# Editing a minibinder against a Siccibacter DUF3828 protein

The target is a DUF3828 domain-containing protein from Siccibacter, or possibly one domain of it.

Target sequence: MIRISYLLLLLPTSVMATSGNKEPQQTAVEFNHWYLSQVELNIEPNYTSREMKKYVTTATREKLQRITDQEQQSGDALYDADYFIKSQYVDDDWSEKVTVLSADRDPVCLTVKIAFGAKQAHVVADCMVFENGLWKIESVTNIK

Starting minibinder, 63 residues: RDVDRVVVVPLDDRDRDRDRDRDRGRARVYGFDENGRLLGSQDVEIPKSGRLNLMFFRRLFRQ

Here is the predicted structure of the unmutated complex.
Amino acid sequence: MIRISYLLLLLPTSVMATSGNKEPQQTAVEFNHWYLSQVELNIEPNYTSREMKKYVTTATREKLQRITDQEQQSGDALYDADYFIKSQYVDDDWSEKVTVLSADRDPVCLTVKIAFGAKQAHVVADCMVFENGLWKIESVTNIK
Amino acid sequence: RDVDRVVVVPLDDRDRDRDRDRDRGRARVYGFDENGRLLGSQDVEIPKSGRLNLMFFRRLFRQ
């Protein structure tokens, strides 16, 4: 009983990062790794997909769907870059090199700064909030 | 109208630039619908190792 406890109980959930503190940073890294790979494959965002629901809050998914619909109706872009990566392009190492630079707690959200690529020249801030038992992205801002 | 095809045309001004930023290039991006109608264009500067975020440009040019 004793000698097996931490091997059996430690299912490869290390990839889950079940502790609450690591989950926000891990969620942000997992999302950006996945999303950048989707962009590289030219796969359009689906705001009702299982993956989007896992990583992004309901309010933000619904907002982005409304903005997409409004842009189609008006013909005018309301954002001048991709909402999540804040860029008109993807460099070749971004999907593989997603790095947490900081995590700063405030009353509204945990703000996680994420760098893309080995040069870390492109940085976004993910505002992480807790929704339905999971840490999720509420908003994204461009840092550099 | 939806973007059917994206055409990327390099801009040939980097040869006159003495700047050492050899890792980036400039290009003009064009979006066309399924009938070949031009929907829009935009100049970009991207890493030579990079690629356009085509989902963004499809959204940008959609009418």

The target's site is mostly loops and rich in acidic residues. It includes Val39 to Pro45, helical Glu71 and Gln72, the stretch from Gly75 to Asp92, and Lys119.

All structures and outcomes here come from a prediction model, and real binding may differ. Each candidate is compared with the reference, the best design so far, which is initially the starting minibinder. Edits always refer to the binder.

## Candidate 1

Binder Ile46, on a strand, rests against target Tyr89, while helical Met55 lies along target Asn42, Ile43 and Glu44. What does I46Y/M55G do?

The pair is predicted to be tolerated, and the reference stays. Tyr46 still meets Tyr89, but Gly55 only grazes the target. Binder Leu54 gains a backbone hydrogen bond to target Asn42, while binder Arg59 loses its salt bridge to target Glu71. Gains and losses may cancel.

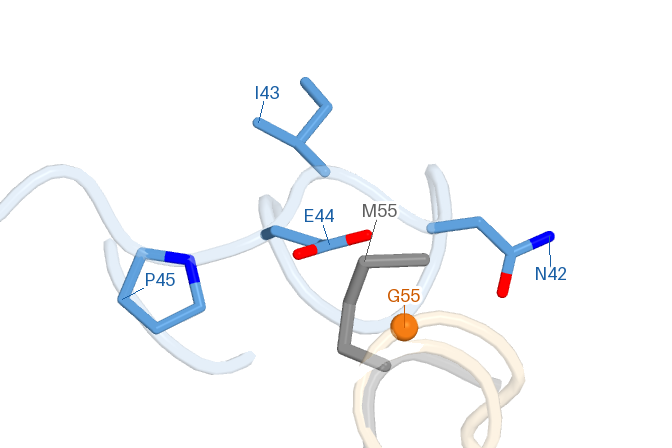
M55G near target Asn42 to Pro45, with the old side chain gray, the new one orange and target residues blue. In every panel, a dashed line is a polar contact in that particular model; the text goes by what most predictions agree on, which may be fewer bonds.

## Candidate 2

Binder Ser49, in a loop, hydrogen-bonds to target Asp91. How does S49G fare?

Predicted binding is far weaker, and the binder can no longer be placed reliably. Glycine has no hydroxyl to offer the aspartate and makes the loop more flexible, either of which could explain the loss.

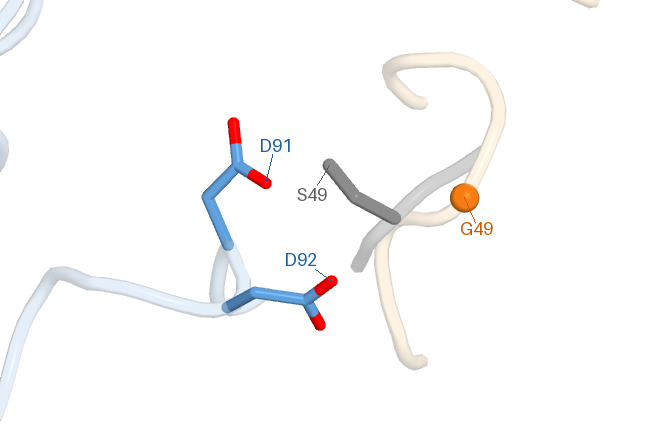
S49G beside target Asp91 and Asp92.

## Candidate 3

Binder Gly50 skims target Val90 to Asp92, and helical Phe57 leans on target Gln88. What follows from G50A/F57Q?

This is a far poorer predicted binder, with an uncertain placement. Losing the aromatic face against Gln88 is a plausible cause, though this candidate cannot separate the edits.

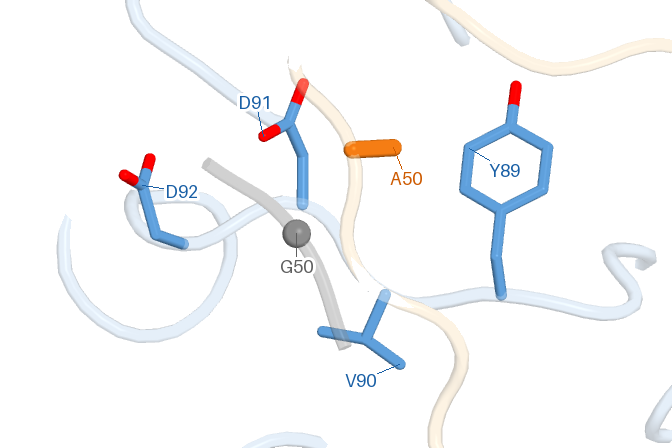
G50A beside target Tyr89 to Asp92.

## Candidate 4

Binder Arg24 and Gln42 brush target Tyr89 and Gln88, respectively, and binder Pro47 sits against target Tyr89 and Asp91. How does R24F/Q42N/P47Y compare?

It ranks far worse, and no dependable binding arrangement emerges. Tyrosine may fit poorly where the compact, rigid proline sat, but the other edits could contribute.

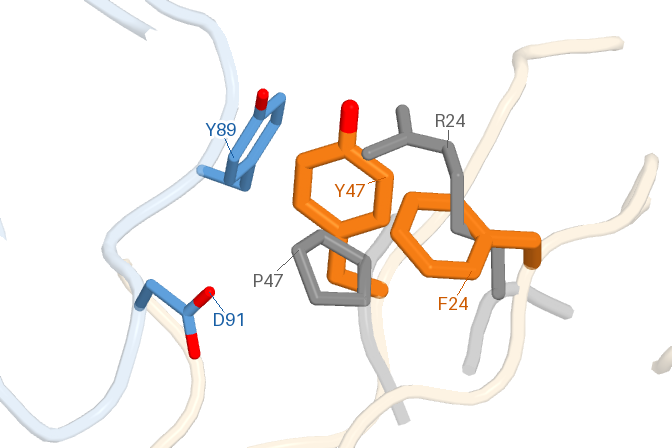
P47Y and R24F near target Tyr89 and Asp91, with the variant laid onto the earlier design's pose.

## Candidate 5

Binder Val44 and Leu52 lie just within reach of target Gln88. Binder Arg62 forms a salt bridge with target Glu44 and contacts Gln72. What is the effect of V44L/L52I/R62L?

The combination is predicted to be severely damaging, leaving the binder's position unresolved. Leucine cannot pair with glutamate, making R62L a reasonable suspect, although it is not tested alone.

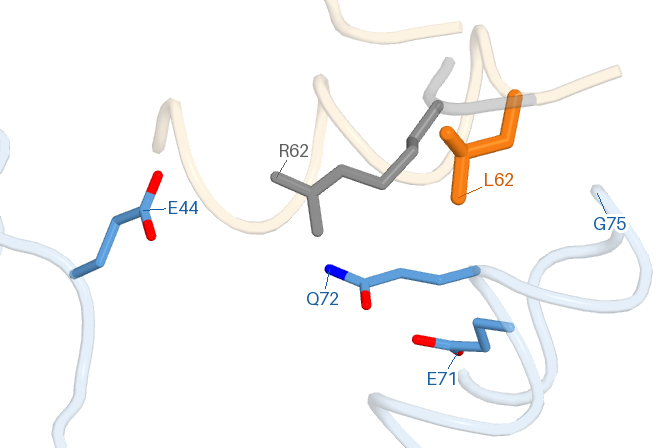
R62L among target Glu44, Glu71, Gln72 and Gly75.

## Candidate 6

Binder Arg59, on the helix, lies against target Glu71, forms a salt bridge with it and hydrogen-bonds to the backbone of target Ala81. Where does R59Q rank?

It ranks far worse, without a trustworthy docked structure. Glutamine is shorter and neutral, so it probably suits this acidic area less well. Candidate 1 tolerated losing the salt bridge, which suggests that arginine's reach or hydrogen bonding also matters.

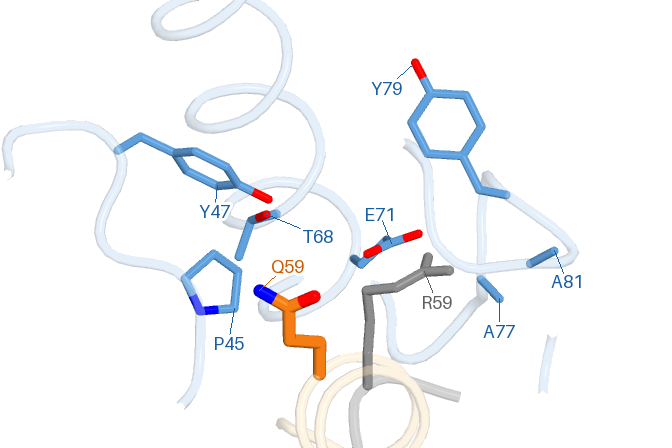
R59Q with nearby target residues including Glu71, Tyr79 and Ala81.

## Candidate 7

Binder Ile46 rests against the ring of target Tyr89. What happens with I46M?

The candidate is expected to be a much stronger binder and becomes the reference. Met46 meets the same tyrosine, so the contacts alone do not explain the gain. Its flexible, unbranched side chain may settle more closely onto the ring.

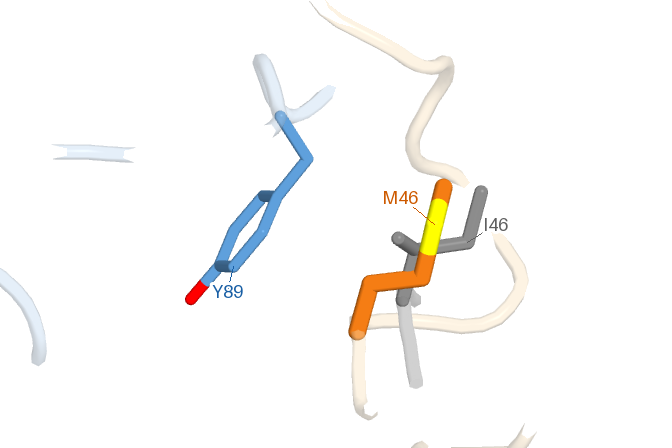
I46M beside target Tyr89.

## Candidate 8

Binder Asn53 contacts target Val39 and Gln88, hydrogen-bonds to Asp82 and pairs backbone to backbone with Gln88. Binder Phe57 also leans on Gln88. How does N53V/F57W perform?

Predicted binding is stronger, and both edits carry forward. Val53 gives up the Asp82 bond but keeps the backbone pairing and lies against target Val39, Gln88 and Tyr89. Trp57 retains the Gln88 contact and adds a hydrogen bond to its backbone, which phenylalanine's ring cannot donate. Either change could account for the gain.

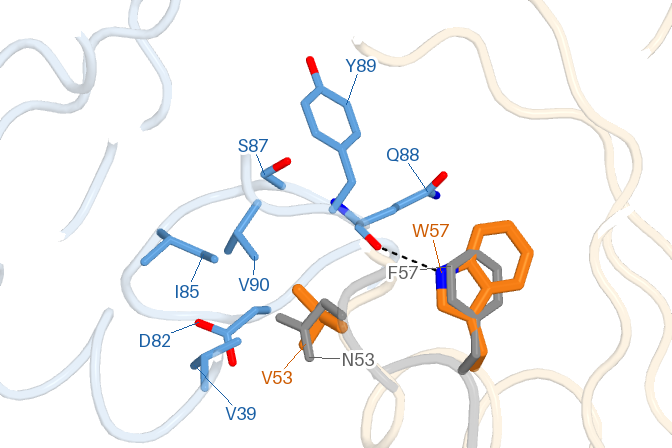
N53V and F57W among target residues including Val39, Asp82, Gln88 and Tyr89.

## Candidate 9

Binder Leu60 grazes target Ala77, and the terminal Gln63 grazes target Gly75. What comes of L60F/Q63E?

The candidate ranks worse. Both contacts remain marginal and offer no explanation, though added negative charge may be unwelcome near an acidic surface.

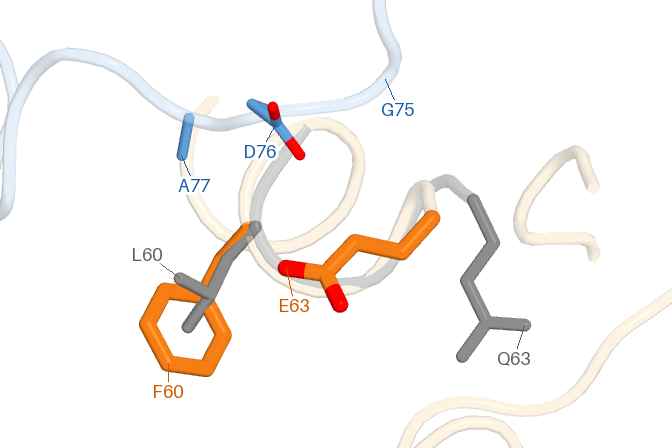
Q63E and L60F near target Gly75, Asp76 and Ala77.

## Candidate 10

Binder Asp23 forms a salt bridge with target Lys119, binder Glu45 brushes target Tyr89, and binder Leu54 rests on target Asn42. What does D23N/E45F/L54I change?

It gives a poorer predicted binder. Neutral Asn23 loses the salt bridge, Phe45 gains no real contact, and Ile54 stays on Asn42. Binder Met55 also loses contact with target Pro45. The missing charge pair is a plausible but unisolated cause.

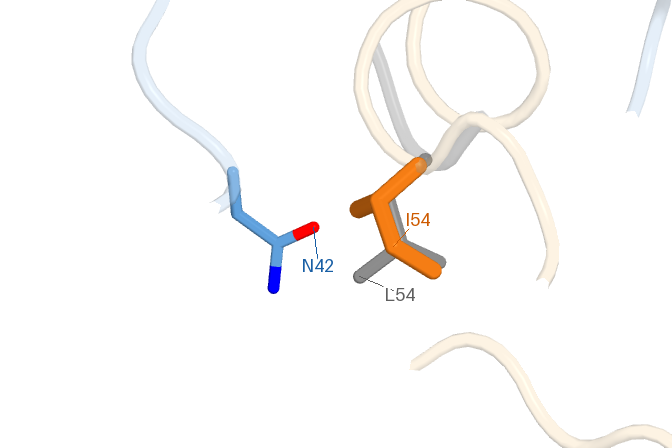
L54I beside target Asn42.

## Candidate 11

Binder Leu52, in the loop before the helix, makes only glancing contact with target Gln88 and Tyr89. How does L52P rank?

It ranks about the same, so the reference is unchanged. Pro52 is equally peripheral, and binder Arg59 gains packing against target Glu71. The loop apparently accommodates proline's restricted backbone.

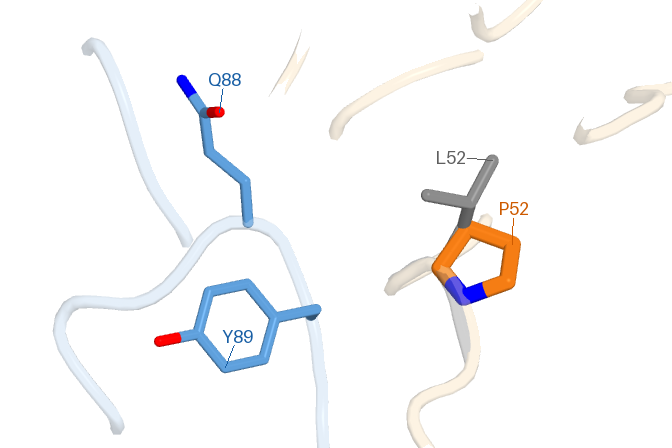
L52P near target Gln88 and Tyr89.

## Candidate 12

Binder Ser49 hydrogen-bonds to target Asp91, Gly50 skims target Val90 and Asp91, and Leu54 rests on target Asn42. What results from S49G/G50A/L54F?

Predicted binding is far weaker. Ala50 now lies against target Tyr89 and Asp91, but Gly49 has no lasting contact and Phe54 hardly reaches Asn42. Given candidate 2, losing the serine is the likeliest cause.

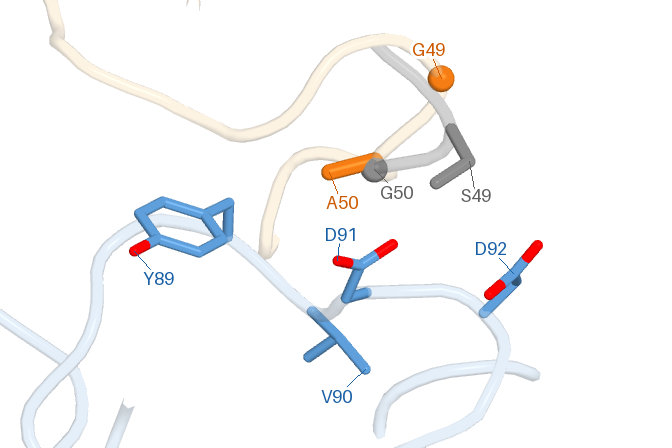
G50A and S49G beside target Tyr89 to Asp92.

## Candidate 13

Binder Ala27, on a strand, has no consistent target contact. Binder Leu52 brushes target Gln88 and Tyr89, and Leu54 rests on target Asn42. How does A27F/L52P/L54F fare?

The set is predicted to be advantageous and becomes the reference. Phe54 lies against Asn42, Pro52 remains peripheral, and Phe27 has no steady target partner. Binder Arg58 gains a salt bridge with target Glu44, while binder Met55 leaves target Pro45. Since L52P alone made little difference, one or both phenylalanines may be helping, perhaps by adjusting how the helix sits.

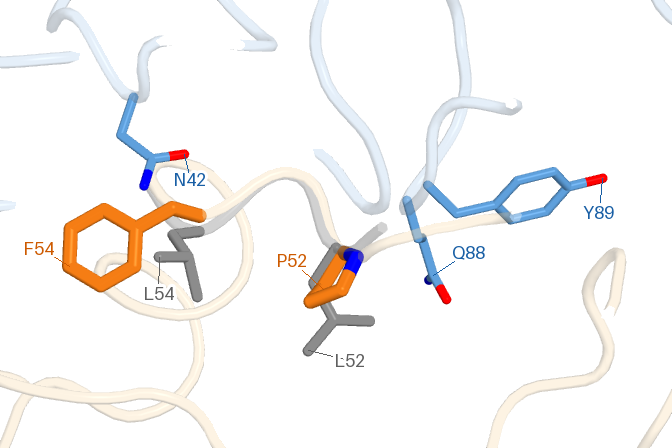
L52P and L54F near target Asn42, Gln88 and Tyr89.

## Candidate 14

Binder Arg24 now hydrogen-bonds to target Tyr89, Asn35 has no regular target partner, and Gly50 skims target Val90 and Asp91. What is the effect of R24K/N35Q/G50A?

The edits are predicted to be tolerated, and the reference stays. Lys24 loses the hydrogen bond, Gln35 still has no partner, and Ala50 settles against target Tyr89 and Asp91, possibly compensating. Alanine's acceptability here points toward F57Q as the problem in candidate 3, although the background differs.

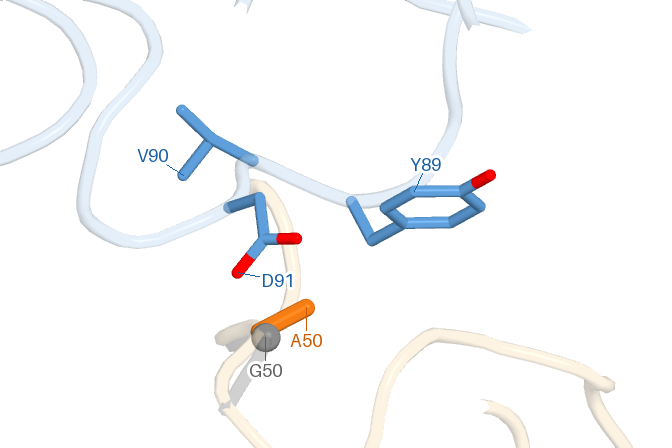
G50A beside target Tyr89, Val90 and Asp91.

## Candidate 15

Binder Asp21 has no stable target contact. Binder Phe56 lies against target Asp80, Ala81 and Gln88, and Arg59 pairs with target Glu71. How does D21G/F56V/R59P compare?

It is expected to be a much weaker binder. Gly21 makes no steady contact, the smaller Val56 meets only target Ala81 and Asp82, and Pro59 loses the salt bridge. Binder Phe54 also slips off target Asn42. Proline may distort the helix, and candidate 6 already argues for arginine, so the cost of F56V itself is unclear.

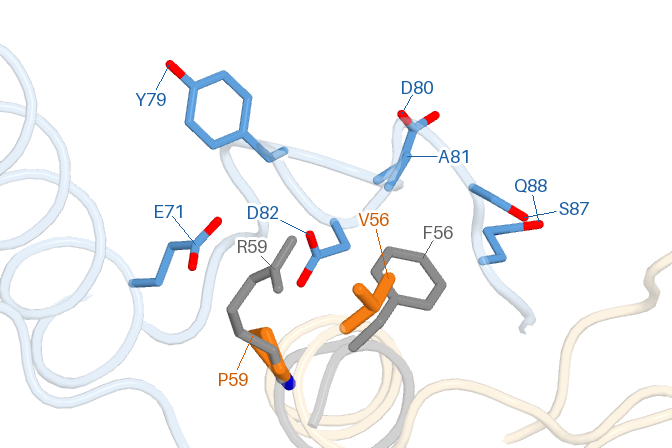
F56V and R59P among target residues including Glu71, Asp80, Ala81 and Gln88.

## Candidate 16

Binder Pro52 brushes target Gln88 and Tyr89. Binder Val53 contacts both, plus target Val39, and binder Met55 lies on target Glu44. What does P52L/V53N/M55G do?

The candidate ranks worse and is not kept. Leu52 stays peripheral, Asn53 retains the backbone pairing with Gln88 and regains the bond to target Asp82, and Gly55 scarcely reaches Glu44. Valine may suit the nonpolar Val39 better, or glycine may loosen the helix, although M55G was tolerated within candidate 1.

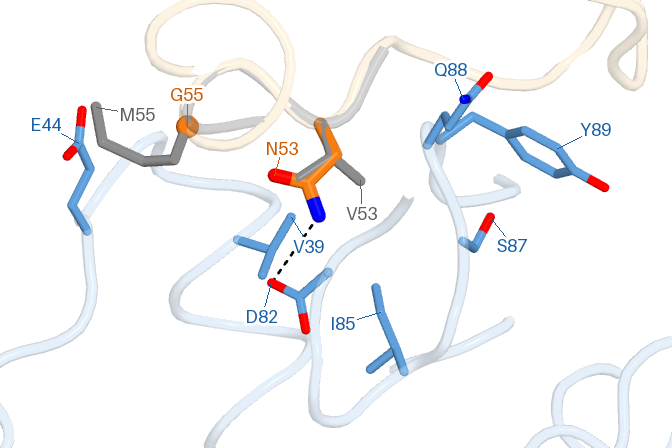
V53N and M55G among target residues including Val39, Glu44, Asp82 and Gln88.

## The overall result

Candidate 13 is the best design, carrying A27F/I46M/L52P/N53V/L54F/F57W. It ranks far better than the start, and its interface is predicted with confidence.

Final sequence: RDVDRVVVVPLDDRDRDRDRDRDRGRFRVYGFDENGRLLGSQDVEMPKSGRPVFMFWRRLFRQ

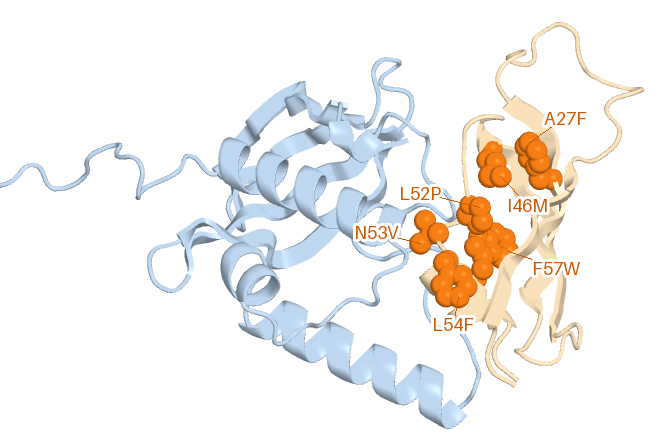
The whole final complex, with the target pale blue, the binder pale orange and side chains that differ from the start as orange spheres.

## What this target wants from a binder

The predictions favor a binder that grips target Gln88 to Asp91. Binder Met46 and Pro47 cover Tyr89, with methionine giving the only large gain traced to one edit. Binder Ser49 supplies a hydroxyl to Asp91, while positions 51 and 53 pair their backbones with Val90 and Gln88.

The best model places nonpolar Val53 against target Val39, aromatic Phe56 and Trp57 around target Gln88, and Phe54 on target Asn42, though none was tested alone. Its charges complement the site: binder Arg58 pairs with target Glu44, Arg59 with Glu71, and Asp23 with Lys119. Binder positions 50 and 52 appear more permissive.

The clearest things to avoid are glycine at binder position 49 and loss of Arg59. Evidence from combined edits also cautions against replacing binder Pro47 with a bulky residue, removing the aromatics at 56 and 57, neutralizing Asp23 or Arg62, and adding negative charge at the helix's end.